Designing an antibody against a Coemansia erecta protein

The target is the GST C-terminal domain-containing protein from Coemansia erecta: MVARQVELRTQINDVYELALMHKIGSTEERKIVMEKFAGAARAIIRYHEKVLEANGGNGHYFGDRVTYMDIVVLAFFCALNGQIAADMPQALDFFSEQSAPLLNKVYTTTAREPALAEFVASFRK

The starting antibody Fv, with each chain numbered sequentially and its residues prefixed H: (heavy) or L: (light), is: VH: EVQLVESGGGLVQPGGSLRLSCAASGFTIENSIMHWVRQAPGKGLEWVGWILPLSGKTDYADSVKGRFTISADTSKNTAYLQMNSLRAEDTAVYYCARQQPSLGYWGQGTLVTVSS VL: DIQMTQSPSSLSASVGDRVTITCRASQDILGFLAWYQQKPGKAPKLLIYSASSLQSGVPSRFSGSGSGTDFTLTISSLQPEDFATYYCQQNFETVFTFGQGTKVEIK

In silico complex, binder last:
Amino acid sequence: MVARQVELRTQINDVYELALMHKIGSTEERKIVMEKFAGAARAIIRYHEKVLEANGGNGHYFGDRVTYMDIVVLAFFCALNGQIAADMPQALDFFSEQSAPLLNKVYTTTAREPALAEFVASFRK
Amino acid sequence: EVQLVESGGGLVQPGGSLRLSCAASGFTIENSIMHWVRQAPGKGLEWVGWILPLSGKTDYADSVKGRFTISADTSKNTAYLQMNSLRAEDTAVYYCARQQPSLGYWGQGTLVTVSS
Amino acid sequence: DIQMTQSPSSLSASVGDRVTITCRASQDILGFLAWYQQKPGKAPKLLIYSASSLQSGVPSRFSGSGSGTDFTLTISSLQPEDFATYYCQQNFETVFTFGQGTKVEIK
């Protein structure tokens, strides 16, 4: 359980860090980062969508309520729709509702949690 | 069901201004990039610009920079295109589109005619 | 800006024909290319995104291929409803660009 949560979080964080690295370097260096991002995003989506399907596709990684991994995905999507898309709008296409339906369901389900309203609002500027 | 409805098109003189609206339903525009695309009569598609409603960030085609401004009102779930200093070559049908993925969802367009 | 050049500008074909349309980017865009269909008086409709991914609700006779600078849209067996104009579009940069279009007409 804990080792699986660390693995799942690390995979999301790796994609996030690749998206941030897109800002640096020459045109050729950014192309390489974009290729790595695309590969990592597709692999993460394939794996995480299966994990979420195994939990019934209910908008949660574990059980039927918000847990830590759901908040990790919330933070990732808030950053994706914010500062990541500002410099790399094509990143949204990898995590579209068609490409990643269950991850998007985690995002929208978790974003509606009243206790997280301030956190969600912190990404709006 | 995702729907996008443009409004605000019409006839305007050169040098004039016009504001287009794109009312969205079936999704929250905060979760997407919203685009404007135009098509002059008998011509191809020309991308105009996008807005990221969550941050207000935008980008534009060179042909409209400094004259057009895209904005969004998330409380009304609506994107806007403010067009100033209009020219005859701005005559087109203007579409809004949602990026989810690429330009996966389009409105039916609104006609803007710039003529003396 | 990245320029997108489509070939041919127009073509005539019969129902049942295999149709191919090409799109060339002025620089490497990896796989960040989309294809759209547009009928007269209608909004464009997304067919293919990310070079080869089929949009939901699009018939499987449509397929896309290519990477880098050269891309192809294929209609395996042309149907009466497929007579339209087709556009490619790059989304590799923050400034998006369309190709000039390819009109597919009834022979």
């Amino acid at each position: 359980m804990v080792a699986r949560q660390v693995e799942l979080r690390t995979q999301i964080n790796d994609v996030y860090e690749l998206a941030l690295m897109h800002k640096i370097g020459s045109t050729e260096e950014r192309k390489i980062v974009m290729e790595k991002f695309a590969g990592a995003a597709r692999a993460i989506i394939r794996y995480h969508e299966k994990v979420l399907e195994a939990n019934g596709g209910n908008g949660h990684y574990f059980g039927d309520r918000v847990t830590y991994m759901d908040i990790v995905v919330l933070a990732f999507f808030c950053a994706l729709n914010g500062q990541i898309a500002a410099d790399m709008p094509q990143a949204l296409d990898f995590f579209s509702e068609q490409s990643a339906p269950l991850l998007n369901k985690v995002y929208t389900t978790t974003a509606r949690e009243p206790a997280l309203a301030e956190f969600v609002a912190s990404f709006r500027k | 069901e995702v729907q996008l409805v443009e409004s605000g098109g019409g006839l305007v003189q050169p040098g004039g201004s016009l504001r287009l609206s794109c009312a969205a339903s079936g999704f929250t525009i905060e979760n997407s990039i919203m685009h404007w695309v135009r098509q002059a009569p008998g011509k191809g598609l020309e991308w105009v610009g996008w807005i990221l409603p969550l941050s207000g960030k935008t980008d534009y085609a060179d042909s409209v920079k400094g004259r057009f401004t895209i904005s969004a009102d998330t409380s009304k779930n609506t994107a806007y295109l403010q067009m100033n200093s209009l020219r005859a070559e701005d005559t087109a049908v203007y579409y809004c589109a949602r990026q989810q993925p690429s330009l996966g969802y389009w409105g039916q367009g609104t006609l803007v005619t710039v003529s003396s | 800006d990245i320029q997108m050049t489509q070939s041919p500008s127009s073509l005539s074909a019969s129902v049942g024909d295999r149709v191919t349309i090409t799109c060339r980017a002025s620089q490497d865009i990896l796989g960040f290319l989309a294809w759209y269909q547009q009928k007269p008086g209608k909004a464009p409709k997304l067919l293919i995104y990310s070079a080869s991914s089929l949009q939901s609700g699009v018939p499987s006779r449509f397929s896309g291929s290519g990477s880098g600078t050269d891309f192809t849209l294929t209609i395996s067996s042309l149907q009466p409803e497929d007579f339209a104009t087709y556009y490619c579009q790059q989304n590799f940069e923050t400034v998006f660009t369309f190709g000039q279009g390819t009109k597919v007409e009834i022979k």

All structures and binding outcomes here are computed predictions, not measurements.

1. Relative to the starting design, would H:Leu52→Asp + H:Lys57→His + H:Pro101→Asn be expected to raise or lower binding? Lower it sharply, so the start remains the incumbent. Originally, H:Leu52 lies against target Asn81, Gly82, Ala85 and Ala86, H:Lys57 against Ala86, and H:Pro101 against Asp93 and Ser96. The mutant cannot be placed reliably, but a charged aspartate plausibly suits the small, nonpolar alanines poorly.

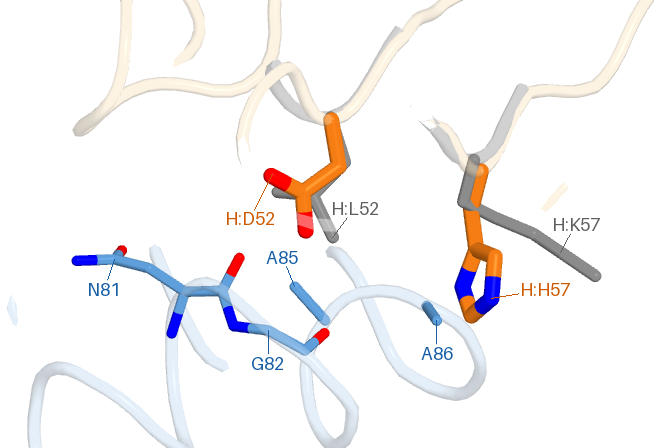
H:Leu52→Asp + H:Lys57→His overlaid on the earlier pose, with old side chains gray, new ones orange, and target Asn81, Gly82, Ala85 and Ala86 blue. Dashes in these pictures mark polar contacts in a single prediction; the description keeps to bonds found in a majority of the models.

2. What is the predicted consequence of H:Asn31→Lys + L:Leu30→His + L:Phe32→Trp? Greatly reduced binding, and the incumbent stays. H:Asn31 normally hydrogen-bonds to target Tyr107, while L:Leu30 and L:Phe32 share target Met34, the phenylalanine also reaching Gln90 and Phe94. No dependable complex emerges for the mutant. Added polarity and bulk may disturb the hydrophobic fit around the methionine.

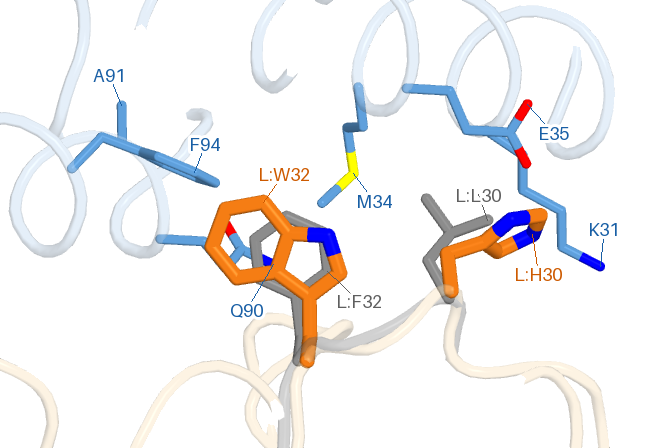
L:Phe32→Trp + L:Leu30→His beside target Lys31, Met34, Glu35, Gln90 and Phe94.

3. H:Leu54→Tyr + L:Glu93→Ile: keep or toss? Toss, as predicted binding worsens. The tyrosine retains leucine's contact with target Arg124 and trades Asn81 for Gly82 and Phe123. L:Glu93 only grazes target Gln90, and isoleucine finds no lasting partner. Elsewhere, L:Ser56 loses its backbone hydrogen bond to target Gln98, and L:Thr94 leaves Pro89. Those losses may matter, but neither replacement can be blamed alone.

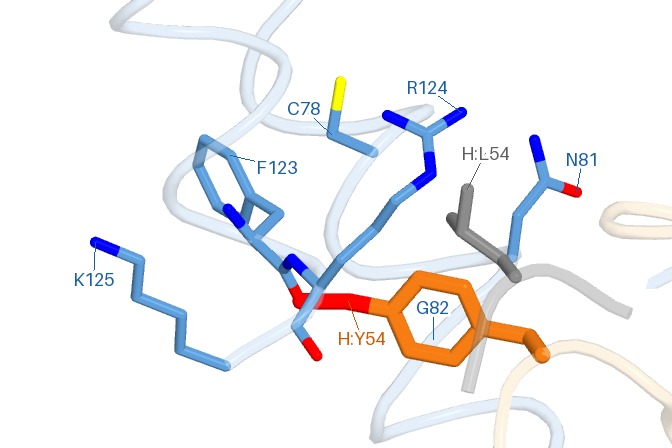
H:Leu54→Tyr among target Asn81, Gly82, Phe123 and Arg124.

4. If you tried H:Glu30→Asp + H:Pro101→Asn + H:Ser102→Gly, what would you anticipate? Essentially no change in predicted binding, so the incumbent holds. The shorter acid preserves the salt bridge to target Arg124. H:Asn101 exchanges proline's packing for hydrogen bonds to target Asp93 and Gln98, while position H:102 loses its backbone bond to Asp93 and H:Arg98 its salt bridge to Glu97. Gains and losses appear to cancel.

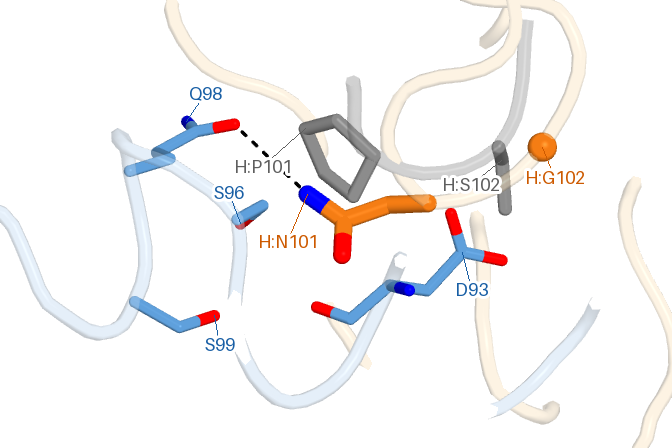
H:Pro101→Asn + H:Ser102→Gly near target Asp93, Ser96 and Gln98.

5. Would H:Glu30→Asp + H:Leu54→Tyr + L:Gln55→Ala + L:Phe92→Met be expected to raise or lower binding? Raise it, and this mutant becomes the incumbent. H:Asp30 keeps the bridge to target Arg124. H:Tyr54 again covers target Gly82, Phe123 and Arg124, now also hydrogen-bonding to the Phe123 backbone, which leucine's side chain cannot do. L:Met92 preserves phenylalanine's contacts with target Lys31, Met34 and Gln90, and L:55 stays at the fringe of Gln98. The tyrosine's bond may help, though mutant 3 shows that this residue guarantees nothing.

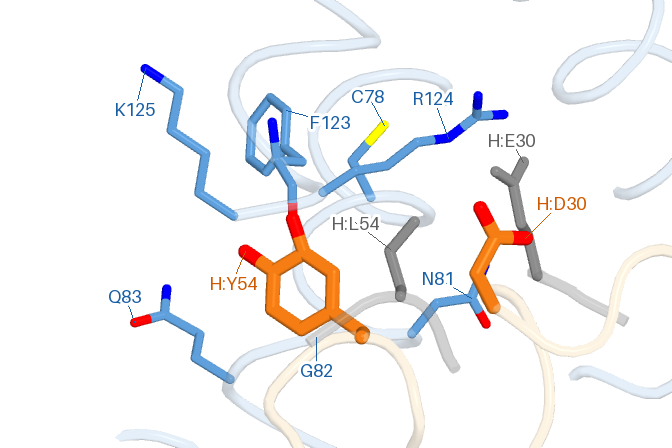
H:Leu54→Tyr + H:Glu30→Asp with target Asn81, Gly82, Phe123 and Arg124.

6. What does H:Gln99→Thr + L:Asp28→Trp + L:Thr94→Ile do to modelled binding? It reduces it severely, and none is adopted. In the incumbent, H:Gln99 hydrogen-bonds to target Asp93 and the Pro89 backbone, L:Asp28 pairs with Lys31, and L:Thr94 rests on Pro89. The mutant's placement is uncertain, but threonine is probably too short to stand in for glutamine, and tryptophan cannot form a salt bridge.

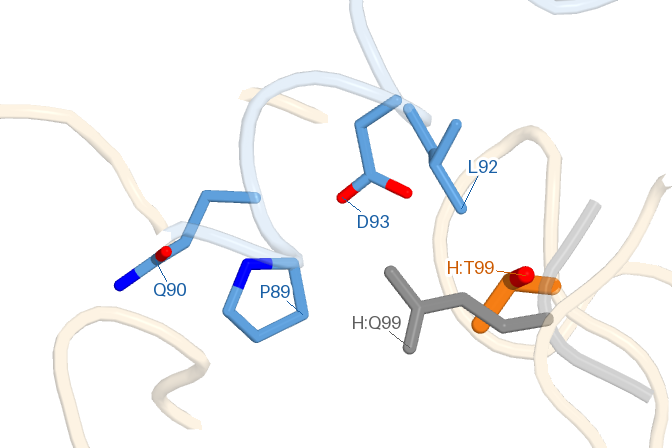
H:Gln99→Thr beside target Pro89, Gln90, Leu92 and Asp93.

7. Is L:Phe32→His + L:Tyr49→Leu + L:Thr94→Ile + L:Phe96→His one to keep or toss? Toss, since predicted binding falls steeply. The replacements remove the L:Phe32 ring from target Met34, Gln90 and Phe94, and the L:Tyr49 hydroxyl from Ser99. L:Thr94 had touched target Pro89, while L:Phe96 had no consistent partner. With no trustworthy arrangement for the mutant, lost hydrophobic packing and hydrogen bonding are only likely explanations.

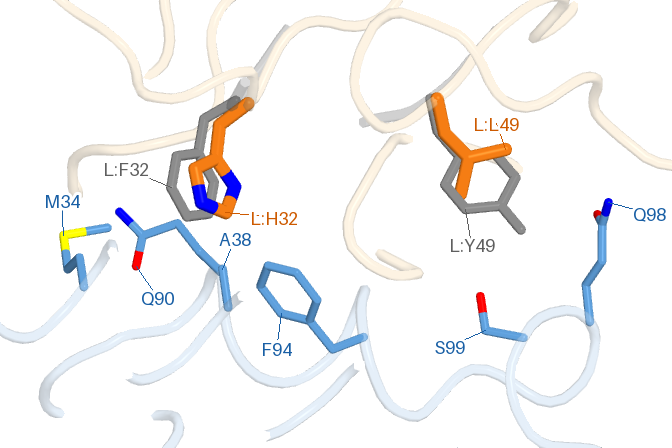
L:Phe32→His + L:Tyr49→Leu overlaid on the earlier pose, near target Met34, Gln90, Phe94, Gln98 and Ser99.

8. What would you anticipate from L:Leu33→Val + L:Ser50→Gln? A predicted improvement, and both are carried forward. Serine only brushes target Arg42, whereas the longer glutamine hydrogen-bonds to it and lies against Phe94. H:Ser102 also gains a bond to target Asp93. Neither residue at L:33 steadily touches the target, so glutamine is the likelier contributor, although valine could act indirectly.

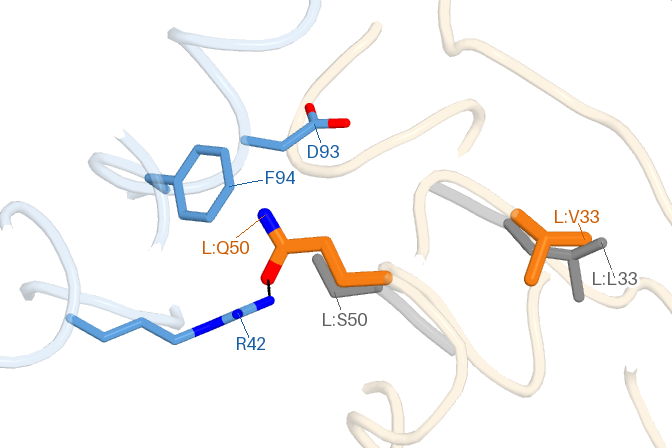
L:Ser50→Gln + L:Leu33→Val with target Arg42, Asp93 and Phe94.

9. Relative to the incumbent, should H:Leu52→Asp + L:Tyr49→Phe + L:Ser56→Asp raise or lower predicted binding? Lower it, so the mutant is dropped. H:Asp52 merely skims target Ala85 and Ala86, where leucine nestles. L:Phe49 still leans on target Gln98 but, lacking a hydroxyl, loses the hydrogen bonds to Gln98 and Ser99. L:Asp56 keeps the backbone bond to Gln98 and adds packing there, apparently too little to compensate.

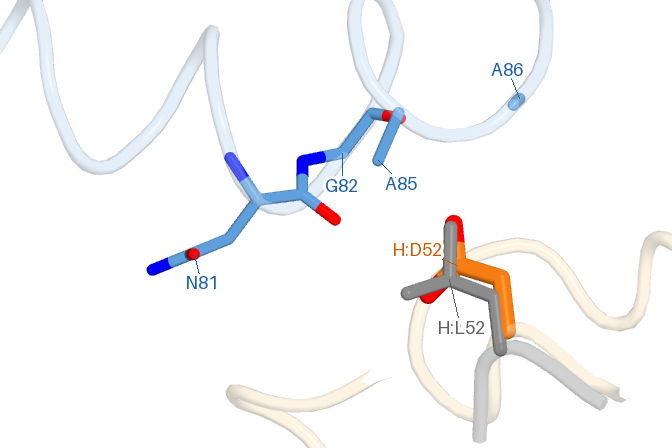
H:Leu52→Asp facing target Asn81, Gly82, Ala85 and Ala86.

10. How does computed binding respond to H:Tyr54→Ile + L:Gln50→Ser + L:Asn91→Tyr + L:Met92→Tyr? It is much reduced, leaving the incumbent in place. Of the broad patch under H:Tyr54, isoleucine retains only target Arg124. L:Ser50 still bonds to target Arg42 but misses Phe94. L:Tyr91 contacts target Gln90 instead of bonding to Asp93, and L:Tyr92 loses Lys31. The damage may well be spread over several sites.

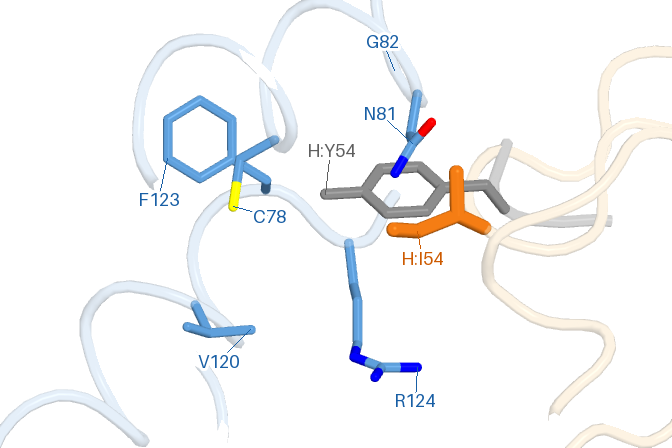
H:Tyr54→Ile among target Asn81, Gly82, Phe123 and Arg124.

11. Keep or toss H:Asn31→Tyr + H:Trp50→Ile + L:Tyr49→His? Toss, because predicted binding is far worse. H:Tyr31 meets target Tyr107 more fully than asparagine does, but the smaller H:Ile50 nearly loses Pro89, and L:His49 gives up the bonds to Gln98 and Ser99. The L:Asp28 bridge to target Lys31 and the L:Asn91 bond to Asp93 also vanish. The new aromatic contact seems unable to repay these losses.

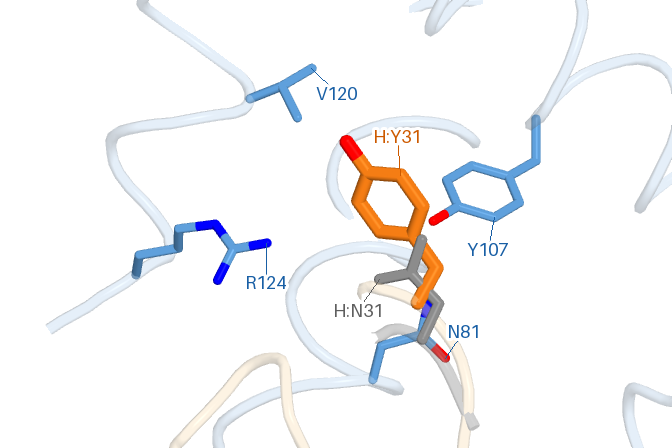
H:Asn31→Tyr near target Asn81, Tyr107, Val120 and Arg124.

12. If you tried H:Asp30→Asn + H:Gln100→Val + L:Tyr49→Phe + L:Ala55→Val, what would you expect? A large decline in predicted binding, so the incumbent stands. Neutral H:Asn30 forfeits the salt bridge to target Arg124. H:Val100 loses glutamine's hold on target Ser96 and Glu97, and the neighbouring H:Arg98 bridge to Glu97 goes too. L:Phe49 again sheds tyrosine's hydrogen bonds, while L:55 remains peripheral. Stripping polar links from both chains probably explains the drop.

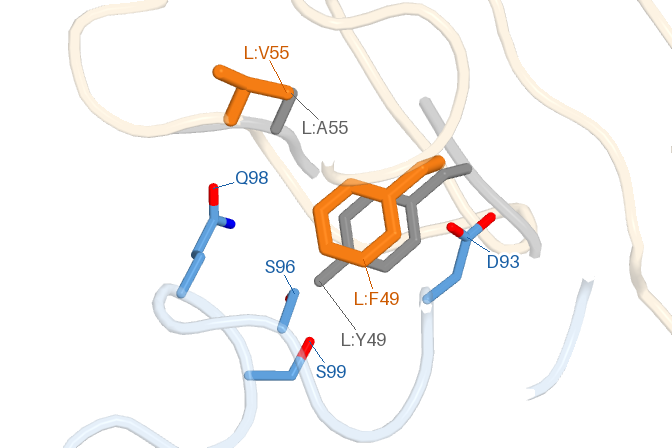
L:Tyr49→Phe + L:Ala55→Val beside target Asp93, Ser96, Gln98 and Ser99.

13. Would H:Ser102→Gly + L:Glu93→Ile be expected to raise or lower binding? Lower it, and the pair is set aside. Glycine keeps the backbone bond to target Asp93 but loses serine's side-chain bond. Isoleucine gives up a faint contact with target Gln90. L:Glu93→Ile also features in the decline of mutant 3, making it a suspect, though its contacts hardly explain why.

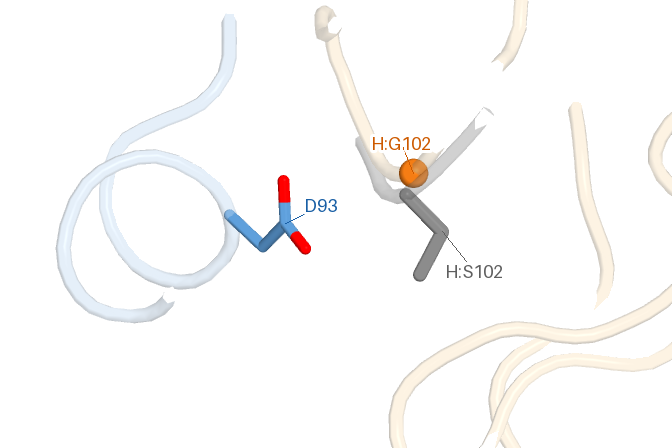
H:Ser102→Gly next to target Asp93.

14. What is the predicted consequence of H:Ile33→Gly + H:Ser102→Gly + L:Phe96→Arg? Enhanced binding, giving a new incumbent. H:Gly33 surrenders most of isoleucine's contact with target Pro89 and Leu92, but H:Trp50 now reaches Leu92, and L:Arg96 settles against Pro89, which phenylalanine only grazed. H:Gly102 keeps just the backbone bond to target Asp93. Removing isoleucine may make room for larger neighbours, although no replacement is tested alone.

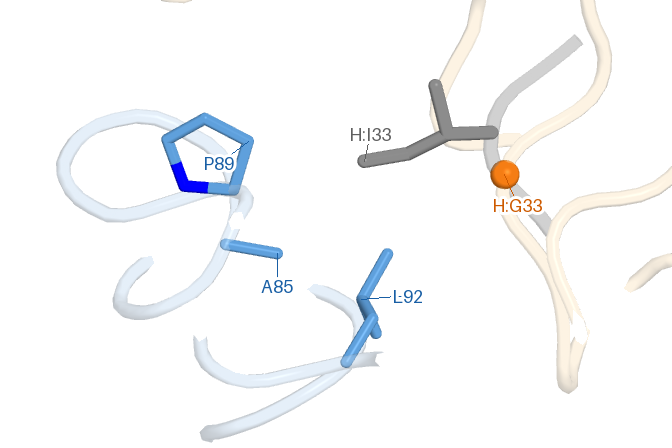
H:Ile33→Gly with target Ala85, Pro89 and Leu92.

15. H:Ser32→Asp + H:Gly33→Arg + H:Gly102→Pro + L:Thr94→Glu: keep or toss? Toss, as modelled binding worsens greatly. No convincing bound structure emerges, so the reasons are inferred. Proline lacks the backbone NH that glycine can offer target Asp93, arginine may crowd Leu92, and glutamate puts charge where threonine meets nonpolar Pro89. H:Ser32 scarcely reaches target Asn81, so its role is unclear.

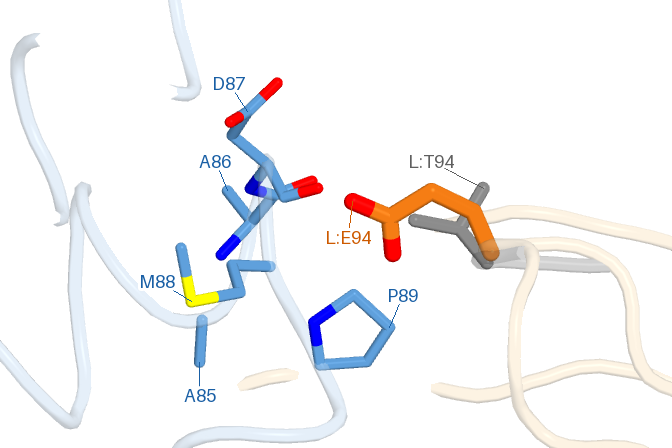
L:Thr94→Glu overlaid on the earlier pose, near target Ala86, Asp87 and Pro89.

The best design overall is mutant 14, predicted to bind far better than the start. It carries H:Glu30→Asp + H:Ile33→Gly + H:Leu54→Tyr + H:Ser102→Gly + L:Leu33→Val + L:Ser50→Gln + L:Gln55→Ala + L:Phe92→Met + L:Phe96→Arg.

Its sequence is: VH: EVQLVESGGGLVQPGGSLRLSCAASGFTIDNSGMHWVRQAPGKGLEWVGWILPYSGKTDYADSVKGRFTISADTSKNTAYLQMNSLRAEDTAVYYCARQQPGLGYWGQGTLVTVSS VL: DIQMTQSPSSLSASVGDRVTITCRASQDILGFVAWYQQKPGKAPKLLIYQASSLASGVPSRFSGSGSGTDFTLTISSLQPEDFATYYCQQNMETVRTFGQGTKVEIK

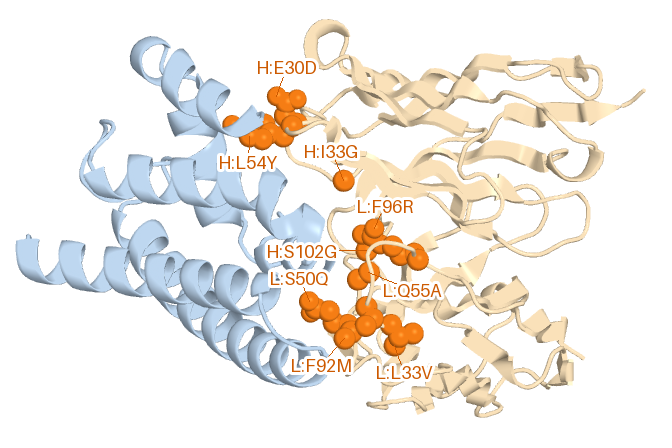
The final complex, with the target pale blue, the binder pale orange and side chains that differ from the start as orange spheres.

The predictions favor a binder that surrounds target Pro89 and Leu92 with nonpolar surface, as H:Trp50 does, and offers hydrogen bonds to target Asp93 through H:Gln99, L:Asn91 and the H:102 backbone. Glycine at H:33 with arginine at L:96 fits this arrangement. Nearby, they favor long polar side chains: H:Arg98 and H:Gln100 for target Glu97, L:Tyr49 for Gln98 and Ser99, and L:Gln50 for Arg42.

Farther out, they favor acids at H:30 and L:28 opposite target Arg124 and Lys31, tyrosine at H:54 near Phe123, leucine at H:52 over Ala85 and Ala86, and hydrophobic L:Leu30 and L:Phe32 around Met34.

Because replacements always come in groups, the warnings are tentative. The predictions argue against neutralising those acids, putting aspartate at H:52, removing the L:Tyr49 hydroxyl, shortening the interface glutamines, placing isoleucine at L:93 or blocking the H:102 backbone with proline.